Scientist: How does a small helical binder grip a site made mostly of loops, where greasy side chains lie among charged ones? The target is a DZANK-type domain-containing protein from Oscillospiraceae.

Its sequence is: MEERKTATYEITSEAGGNRYRFYCDVSGALVCITKPYHADTPKEELILAWEKEGRQHFNKCRKCGKWIIDAVYNPVVFECTDCAPFEYETRYCKSCGAKINVDAGERFCPVCKKKLHYEGG

The starting 80-residue minibinder is: NQLEGQEIDEAELIRLYEEAEKYMSEEQREKLAQFVKILLRMIRANGGTMSKAWVWFQFKRFFRRQGVSQAEWDAIFAQQ

The two are predicted to dock like this:
């Protein structure tokens, strides 16, 4: 497994110093723009910005090492949704046998189009 | 599925977490806390509630992967 120190980032250079932009490694969303940080080397500066502001917004995928936001993080296994997609309870259409994801709230079978009957309680 | 159409909020998730803790070792509790912390953030991001059926299914899979016995899992589930 490849170890990633920080999420994908970009630098915006300003008169007051470098601001770091951190992106979700899976969704591509801009997550955090830091205040300027200063350190003796560019590597130290990045790590300071990451540890002080960036890291708190991210989870690390334990399988691939990507840094990701909650929306694409599977907490059952602590992996990103690319490595471990969310799982849903599955049922089958009584009319045609098609697989149905009941958590999606479908009222009609996606295959045969007959109305789904949610019996029970 | 008896939970179909039902929703769960933060308070209810915290109660489920507290019950689940009773059936776990110290090592398992650390992982449970991380799991629940993420679910709480998801509930907040979703406007304060989420599908109860979906949350319960995630708990079920979490317990299986942690090696919680079927009897222990059933006891937690039956108290809801």
């Amino acid at each position: 497994m490849e170890e990633r120190k920080t999420a994908t980032y970009e630098i915006t250079s300003e008169a007051g110093g470098n601001r770091y932009r951190f992106y979700c490694d899976v969704s591509g969303a801009l997550v955090c723009i830091t205040k300027p940080y200063h350190a003796d080397t560019p590597k130290e500066e990045l790590i300071l910005a990451w540890e002080k502001e960036g890291r708190q917004h991210f989870n690390k995928c334990r399988k691939c090492g990507k840094w990701i936001i909650d929306a694409v993080y599977n907490p059952v296994v602590f992996e990103c949704t690319d490595c471990a997609p969310f799982e849903y309870e599955t049922r089958y259409c009584k009319s045609c046998g098609a697989k149905i994801n009941v958590d999606a709230g479908e009222r009609f079978c996606p295959v045969c189009k007959k109305k789904l009957h949610y019996e029970g309680g | 599925n008896q939970l179909e159409g039902q929703e769960i909020d933060e308070a209810e998730l915290i109660r489920l977490y507290e019950e689940a803790e009773k059936y776990m070792s110290e090592e398992q509790r650390e992982k449970l806390a991380q799991f629940v912390k993420i679910l709480l953030r998801m509930i907040r991001a979703n406007g304060g509630t989420m599908s109860k059926a979906w949350v319960w299914f995630q708990f079920k899979r979490f317990f299986r992967r942690q090696g919680v016995s079927q009897a222990e899992w059933d006891a937690i589930f039956a108290q809801q």

Colleague: We can compare each variant with the reference, meaning the best design so far. All structures and outcomes here are computed, not measured.

Scientist: The first round is Phe57→Arg, in binder helix 3, where the ring lies against target Glu87, Tyr88 and Glu89. In your opinion, does it bind more poorly or more strongly?

Colleague: Far more poorly, by prediction. No reliable bound structure emerges. Despite the nearby acids, a positive charge apparently cannot make up for the ring.

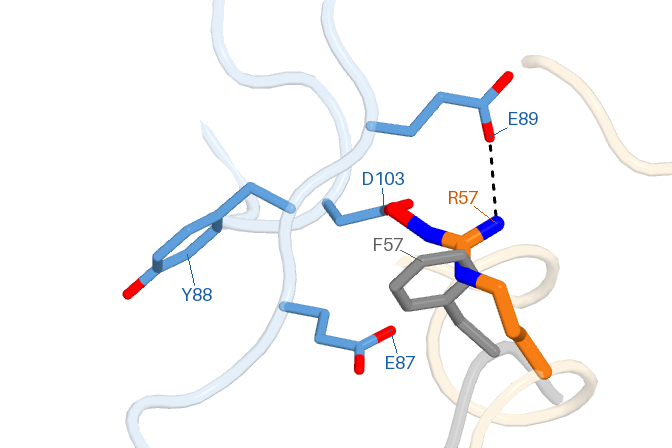
Phe57→Arg, with the old side chain gray, the new one orange, and target Glu87, Tyr88, Glu89 and Asp103 blue. Each close-up shows one of several predicted models, with close polar atoms joined by dashes; the text counts only contacts that most of the models share.

Scientist: Binder Gln2, in a loop, has no steady partner, while Ile38 in helix 2 touches target Tyr73 and Pro75. With Gln2→Asn/Ile38→Val, do we lose affinity?

Colleague: No, we gain predicted affinity, and this becomes the reference. Val38 keeps both partners, Asn2 grazes target Gly120, and binder Asn1 gains a backbone-to-backbone hydrogen bond with that glycine. The smaller valine may fit better, but neither replacement can be credited alone.

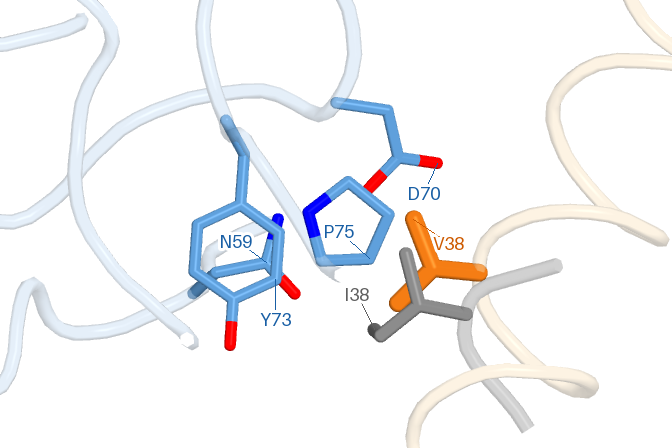
Ile38→Val beside target Asn59, Asp70, Tyr73 and Pro75.

Scientist: In binder helix 2, Lys31 rests on target Phe78, and Arg41 makes a hydrogen bond to target Asn59 and a salt bridge to Asp70. Tighter or looser after Lys31→Leu/Arg41→Asn?

Colleague: Looser, as modelled. Leu31 still meets Phe78 and Asn41 hydrogen-bonds to Asp70, but the salt bridge, the Asn59 bond and binder Asn1's backbone bond disappear. Losing the charge pair is a plausible cause, though it is not isolated.

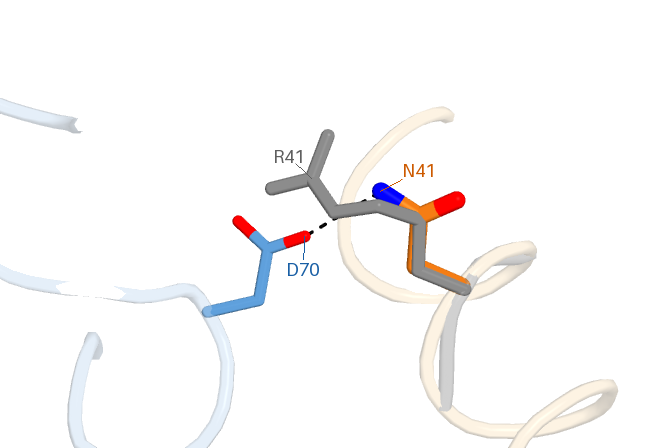
Arg41→Asn near target Asp70, with the old binder laid onto the new pose.

Scientist: Phe35, also in helix 2, covers target Pro75 and Val76. Can Phe35→Trp out-bind the reference?

Colleague: No, it is predicted to fall far short, with no dependable placement on the target. Tryptophan is still aromatic, so its bulk is the likely problem.

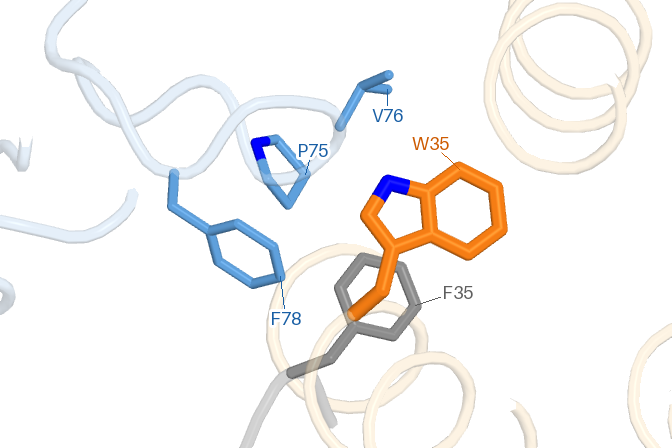
Phe35→Trp beside target Pro75, Val76 and Phe78.

Scientist: Asn2→Asp/Phe35→Lys changes that same ring and the loop residue grazing target Gly120. What is the expected affinity change?

Colleague: A large decrease, leaving the binding geometry uncertain. Lysine would put a charge against nonpolar proline and valine, which is probably costly, although Asp2 could contribute.

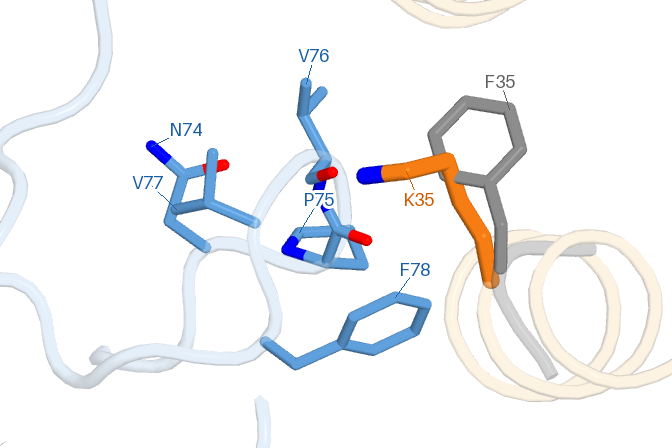
Phe35→Lys laid onto the earlier design's pose, near target Pro75, Val76, Val77 and Phe78.

Scientist: At the binder's tip, Asn1 bonds through its backbone to target Gly120. What's the verdict on Asn1→Tyr?

Colleague: Unfavorable: weaker predicted binding. Tyr1 keeps the same backbone bond, so the contacts don't explain the loss.

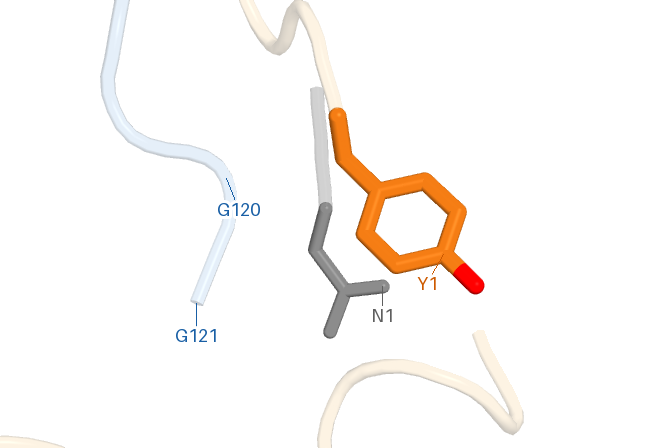
Asn1→Tyr beside target Gly120 and Gly121.

Scientist: Phe57→Asn replaces the ring lying along target Glu87, Tyr88 and Glu89. Would you say it binds better or worse than the reference?

Colleague: Much worse in the prediction, which offers no trustworthy complex. A short polar amide probably cannot cover the surface that the ring does.

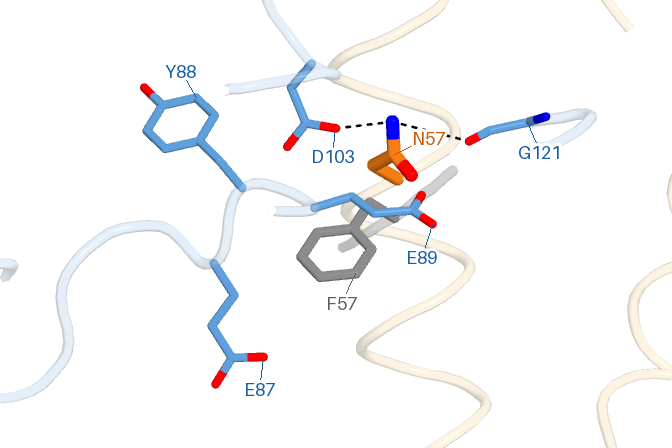
Phe57→Asn with target Glu87, Tyr88, Glu89 and Asp103.

Scientist: In the reference, Met42 of helix 2 contacts target Asp70 and Phe86. If we make Met42→His, do we lose affinity?

Colleague: Yes, computed affinity falls steeply, and the binder has no clear position. Methionine's flexible, nonpolar chain may fit where a rigid, more polar ring cannot.

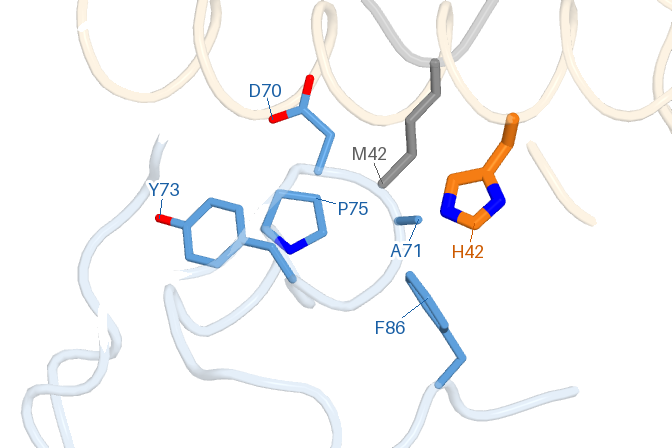
Met42→His among target Asp70, Tyr73, Pro75 and Phe86.

Scientist: Glu4, in the binder's opening loop, leans on target Tyr118. Tighter or looser after Glu4→Phe?

Colleague: Looser, by prediction. Phe4 keeps Tyr118 and adds target Gly105, Glu106 and Arg107. Touching more residues brings no advantage here, and the contacts leave the cause unclear.

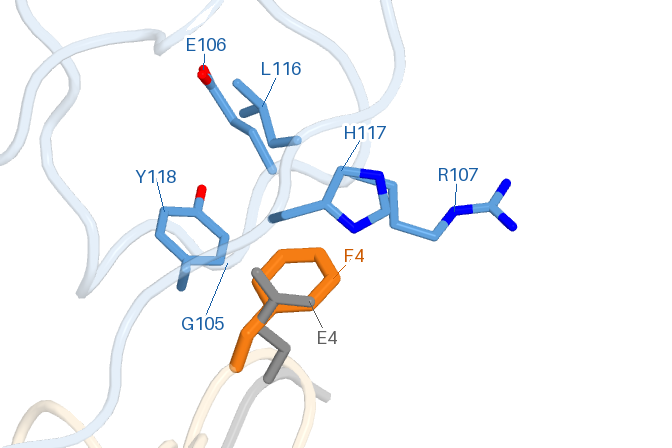
Glu4→Phe near target Gly105, Glu106, Arg107 and Tyr118.

Scientist: Can Glu4→His, at that same contact with target Tyr118, out-bind the reference?

Colleague: No, it roughly ties in predicted binding, so Glu4 stays. His4 only brushes target Val102, and binder Asn1 loses its backbone bond. That suggests neither this bond nor the Tyr118 contact is essential.

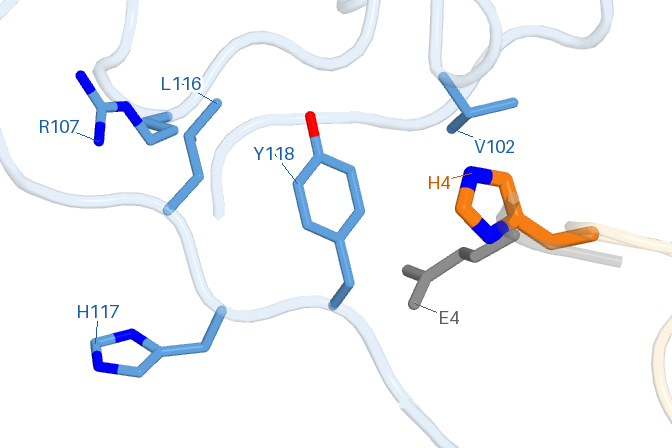
Glu4→His near target Val102, Arg107 and Tyr118.

Scientist: Trp54 in binder helix 3 sits against target Phe86, Tyr88 and Asp103. What affinity change is expected for Trp54→Asn?

Colleague: A sharp decrease, without a credible bound arrangement. The broad indole suits two aromatic neighbors, and asparagine is probably too small and polar to substitute.

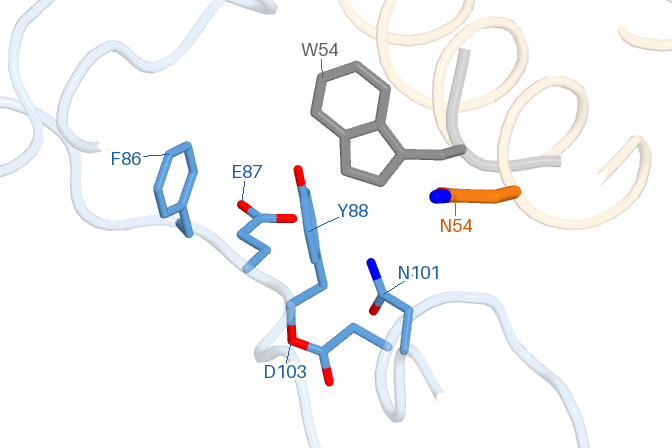
Trp54→Asn beside target Phe86, Tyr88 and Asp103.

Scientist: Binder Met42 touches target Asp70 and Phe86, while Arg61 in helix 3 forms a salt bridge with target Glu87. What's the verdict on Met42→Tyr/Arg61→Tyr?

Colleague: Strongly unfavorable for predicted binding, with no reliable contacts to read. A ring at 42 may again fit badly, and tyrosine at 61 cannot pair charges. Either or both could be responsible.

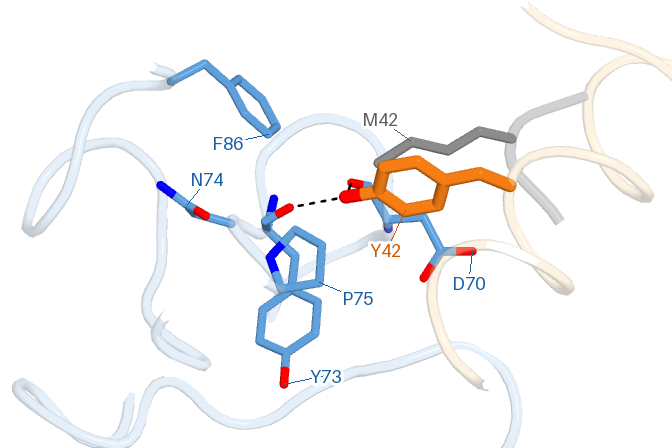
Met42→Tyr among target Asp70, Tyr73, Pro75 and Phe86.

Scientist: Binder Gln34 in helix 2 meets target Phe78, and Ala53 in helix 3 just reaches target Asp103. Does Gln34→Arg/Ala53→Glu bind more strongly or more poorly, in your view?

Colleague: Far more poorly, as computed, and its placement is uncertain. Glu53 might repel Asp103, or Arg34 might disturb the contact with Phe78; this round cannot separate them.

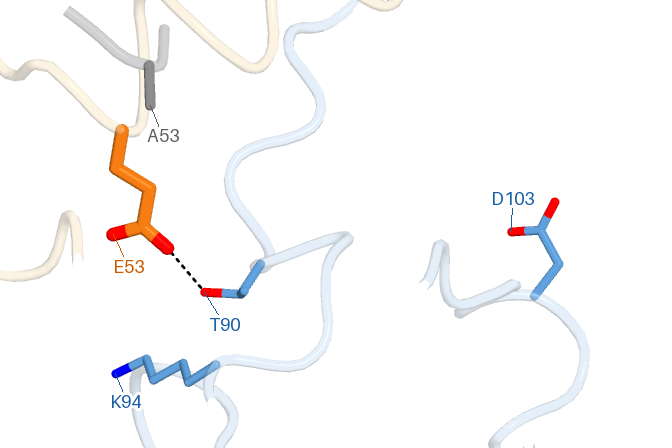
Ala53→Glu near target Thr90, Lys94 and Asp103.

Scientist: Binder Val38 nestles against target Tyr73 and Pro75. Do we lose affinity with Val38→Trp?

Colleague: Yes, predicted affinity drops greatly, and no convincing complex forms. A space that accommodates valine or isoleucine is probably too tight for an indole.

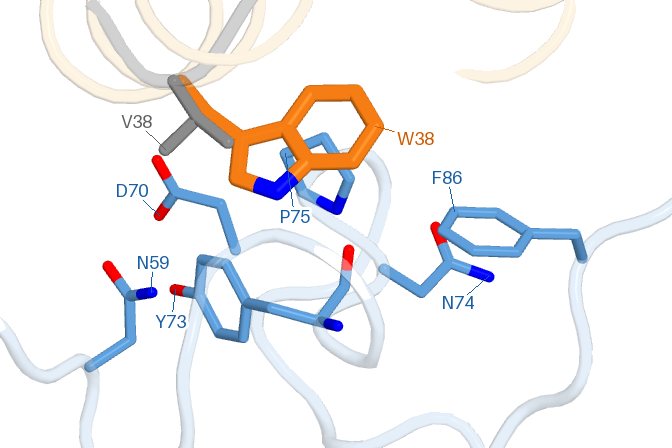
Val38→Trp laid onto the earlier design's pose, near target Asp70, Tyr73, Pro75 and Phe86.

Scientist: The binder's Trp73, in helix 4, hydrogen-bonds to the backbone of target Gly121. Tighter or looser after Trp73→Ile?

Colleague: Tighter, as modelled, making this the new reference. Ile73 has no steady target contact, so the interface doesn't explain the gain. Isoleucine might suit the binder's own fold better.

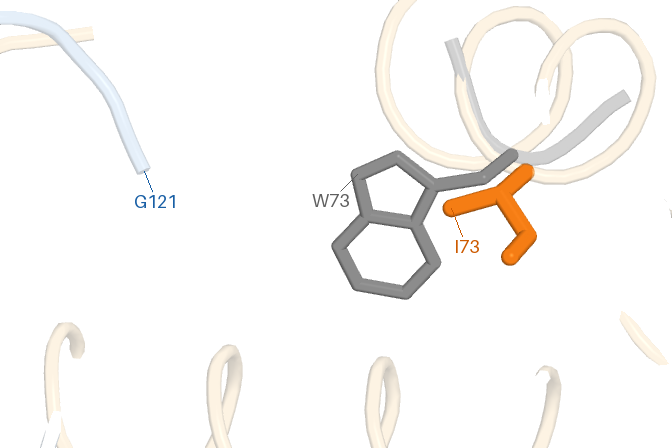
Trp73→Ile beside target Gly121.

Scientist: Binder Arg41 holds target Asn59 and Asp70, while Lys60 in helix 3 skims target Gly121. Can Arg41→His/Lys60→Asn out-bind the reference?

Colleague: No, it falls far short in the prediction, with no settled binding mode. Histidine is shorter and mostly neutral, so it probably forfeits the salt bridge, as asparagine does there. Asn60 may share the blame.

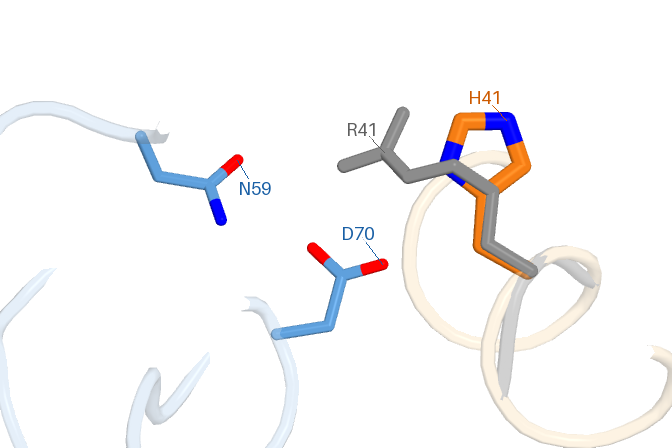
Arg41→His laid onto the earlier design's pose, beside target Asn59 and Asp70.

Scientist: Neither Asn2 in the opening loop nor Phe63 in helix 3 now touches the target steadily. What is the expected affinity change for Asn2→Ser/Phe63→Leu?

Colleague: An increase, and both replacements join the reference. Neither new residue makes steady target contact, and binder Trp54 loses its contact with target Asp103. The benefit may be indirect, perhaps through the binder's internal packing, and cannot be assigned to either one.

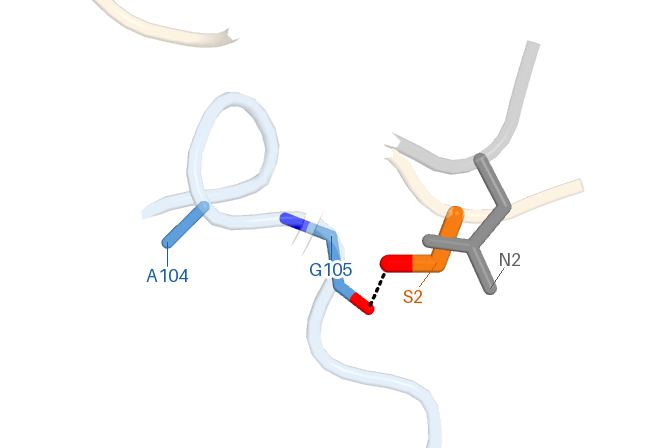
Asn2→Ser near target Ala104 and Gly105, with the old binder laid onto the new pose.

Scientist: Binder Val38 rests on target Tyr73 and Pro75, and Gln58 in helix 3 hydrogen-bonds to the backbone of target Glu87. What's the verdict on Val38→Lys/Gln58→Ser?

Colleague: Unfavorable: far weaker predicted binding, with no dependable bound structure. Lysine may force a long, charged chain into a snug nonpolar space, and serine may be too short to reach the backbone. Either could account for the loss.

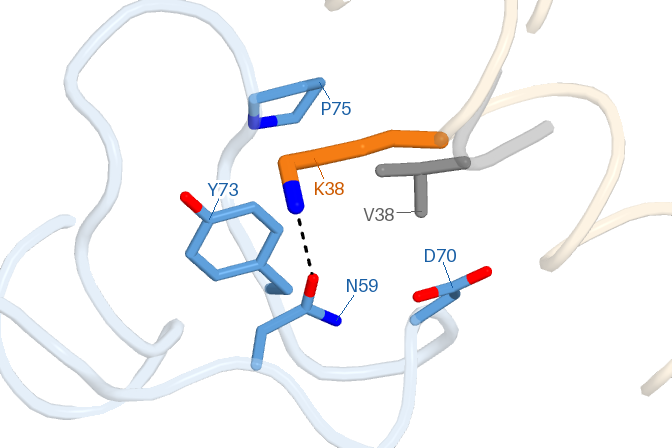
Val38→Lys beside target Asn59, Asp70, Tyr73 and Pro75.

Scientist: Binder Phe57 still lies along target Glu87, Tyr88 and Glu89. In your opinion, does Phe57→Arg make this reference bind more poorly or more strongly?

Colleague: More poorly, by prediction, though the drop is smaller than in the first round. Arg57 forms salt bridges with target Glu89 and Asp103, but binder Trp54 leaves target Tyr88, and binder Gln58 loses its hydrogen bond to the target's Glu87 backbone. The new charge pairs seem not to repay those losses.

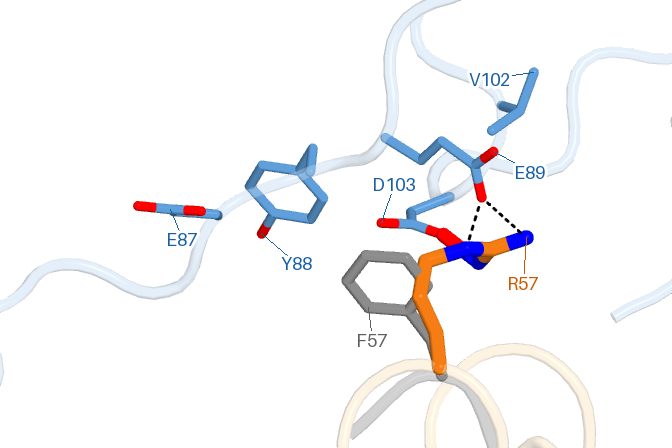
Phe57→Arg near target Glu87, Tyr88, Glu89 and Asp103.

Scientist: Which design is best overall?

Colleague: The one carrying Gln2→Ser/Ile38→Val/Phe63→Leu/Trp73→Ile relative to the start. It is predicted to bind far better than the starting design, and its interface is modelled with confidence.

Its sequence is: NSLEGQEIDEAELIRLYEEAEKYMSEEQREKLAQFVKVLLRMIRANGGTMSKAWVWFQFKRFLRRQGVSQAEIDAIFAQQ

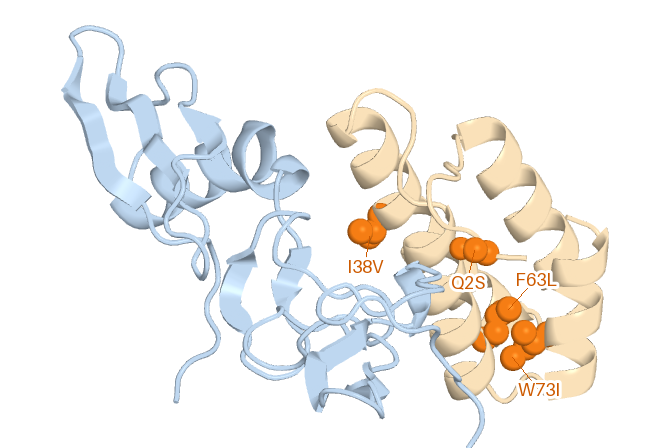
The whole final complex, with the target pale blue, the binder pale orange, and the side chains that differ from the start as orange spheres.

Scientist: So what does this target want from a binder?

Colleague: The predictions favor a closely fitted nonpolar face on binder helices 2 and 3. That means phenylalanine at 35 over target Pro75 and Val76, a small branched side chain at 38 against target Tyr73 and Pro75, and flexible methionine at 42. Broad aromatic rings suit 54 and 57, along the target stretch from Phe86 to Glu89.

Around that face, they favor long polar side chains: arginines at 41 and 61 to pair with target Asp70 and Glu87, and glutamine at 58 to reach the Glu87 backbone. That advice is less certain, since those positions change only alongside others. Binder positions without a lasting target contact can matter too.

They disfavor extra bulk at 35 and 38, and probably charge there as well. They also argue against rings at 42, small polar residues at 54 and 57, and trading the ring at 57 for salt bridges.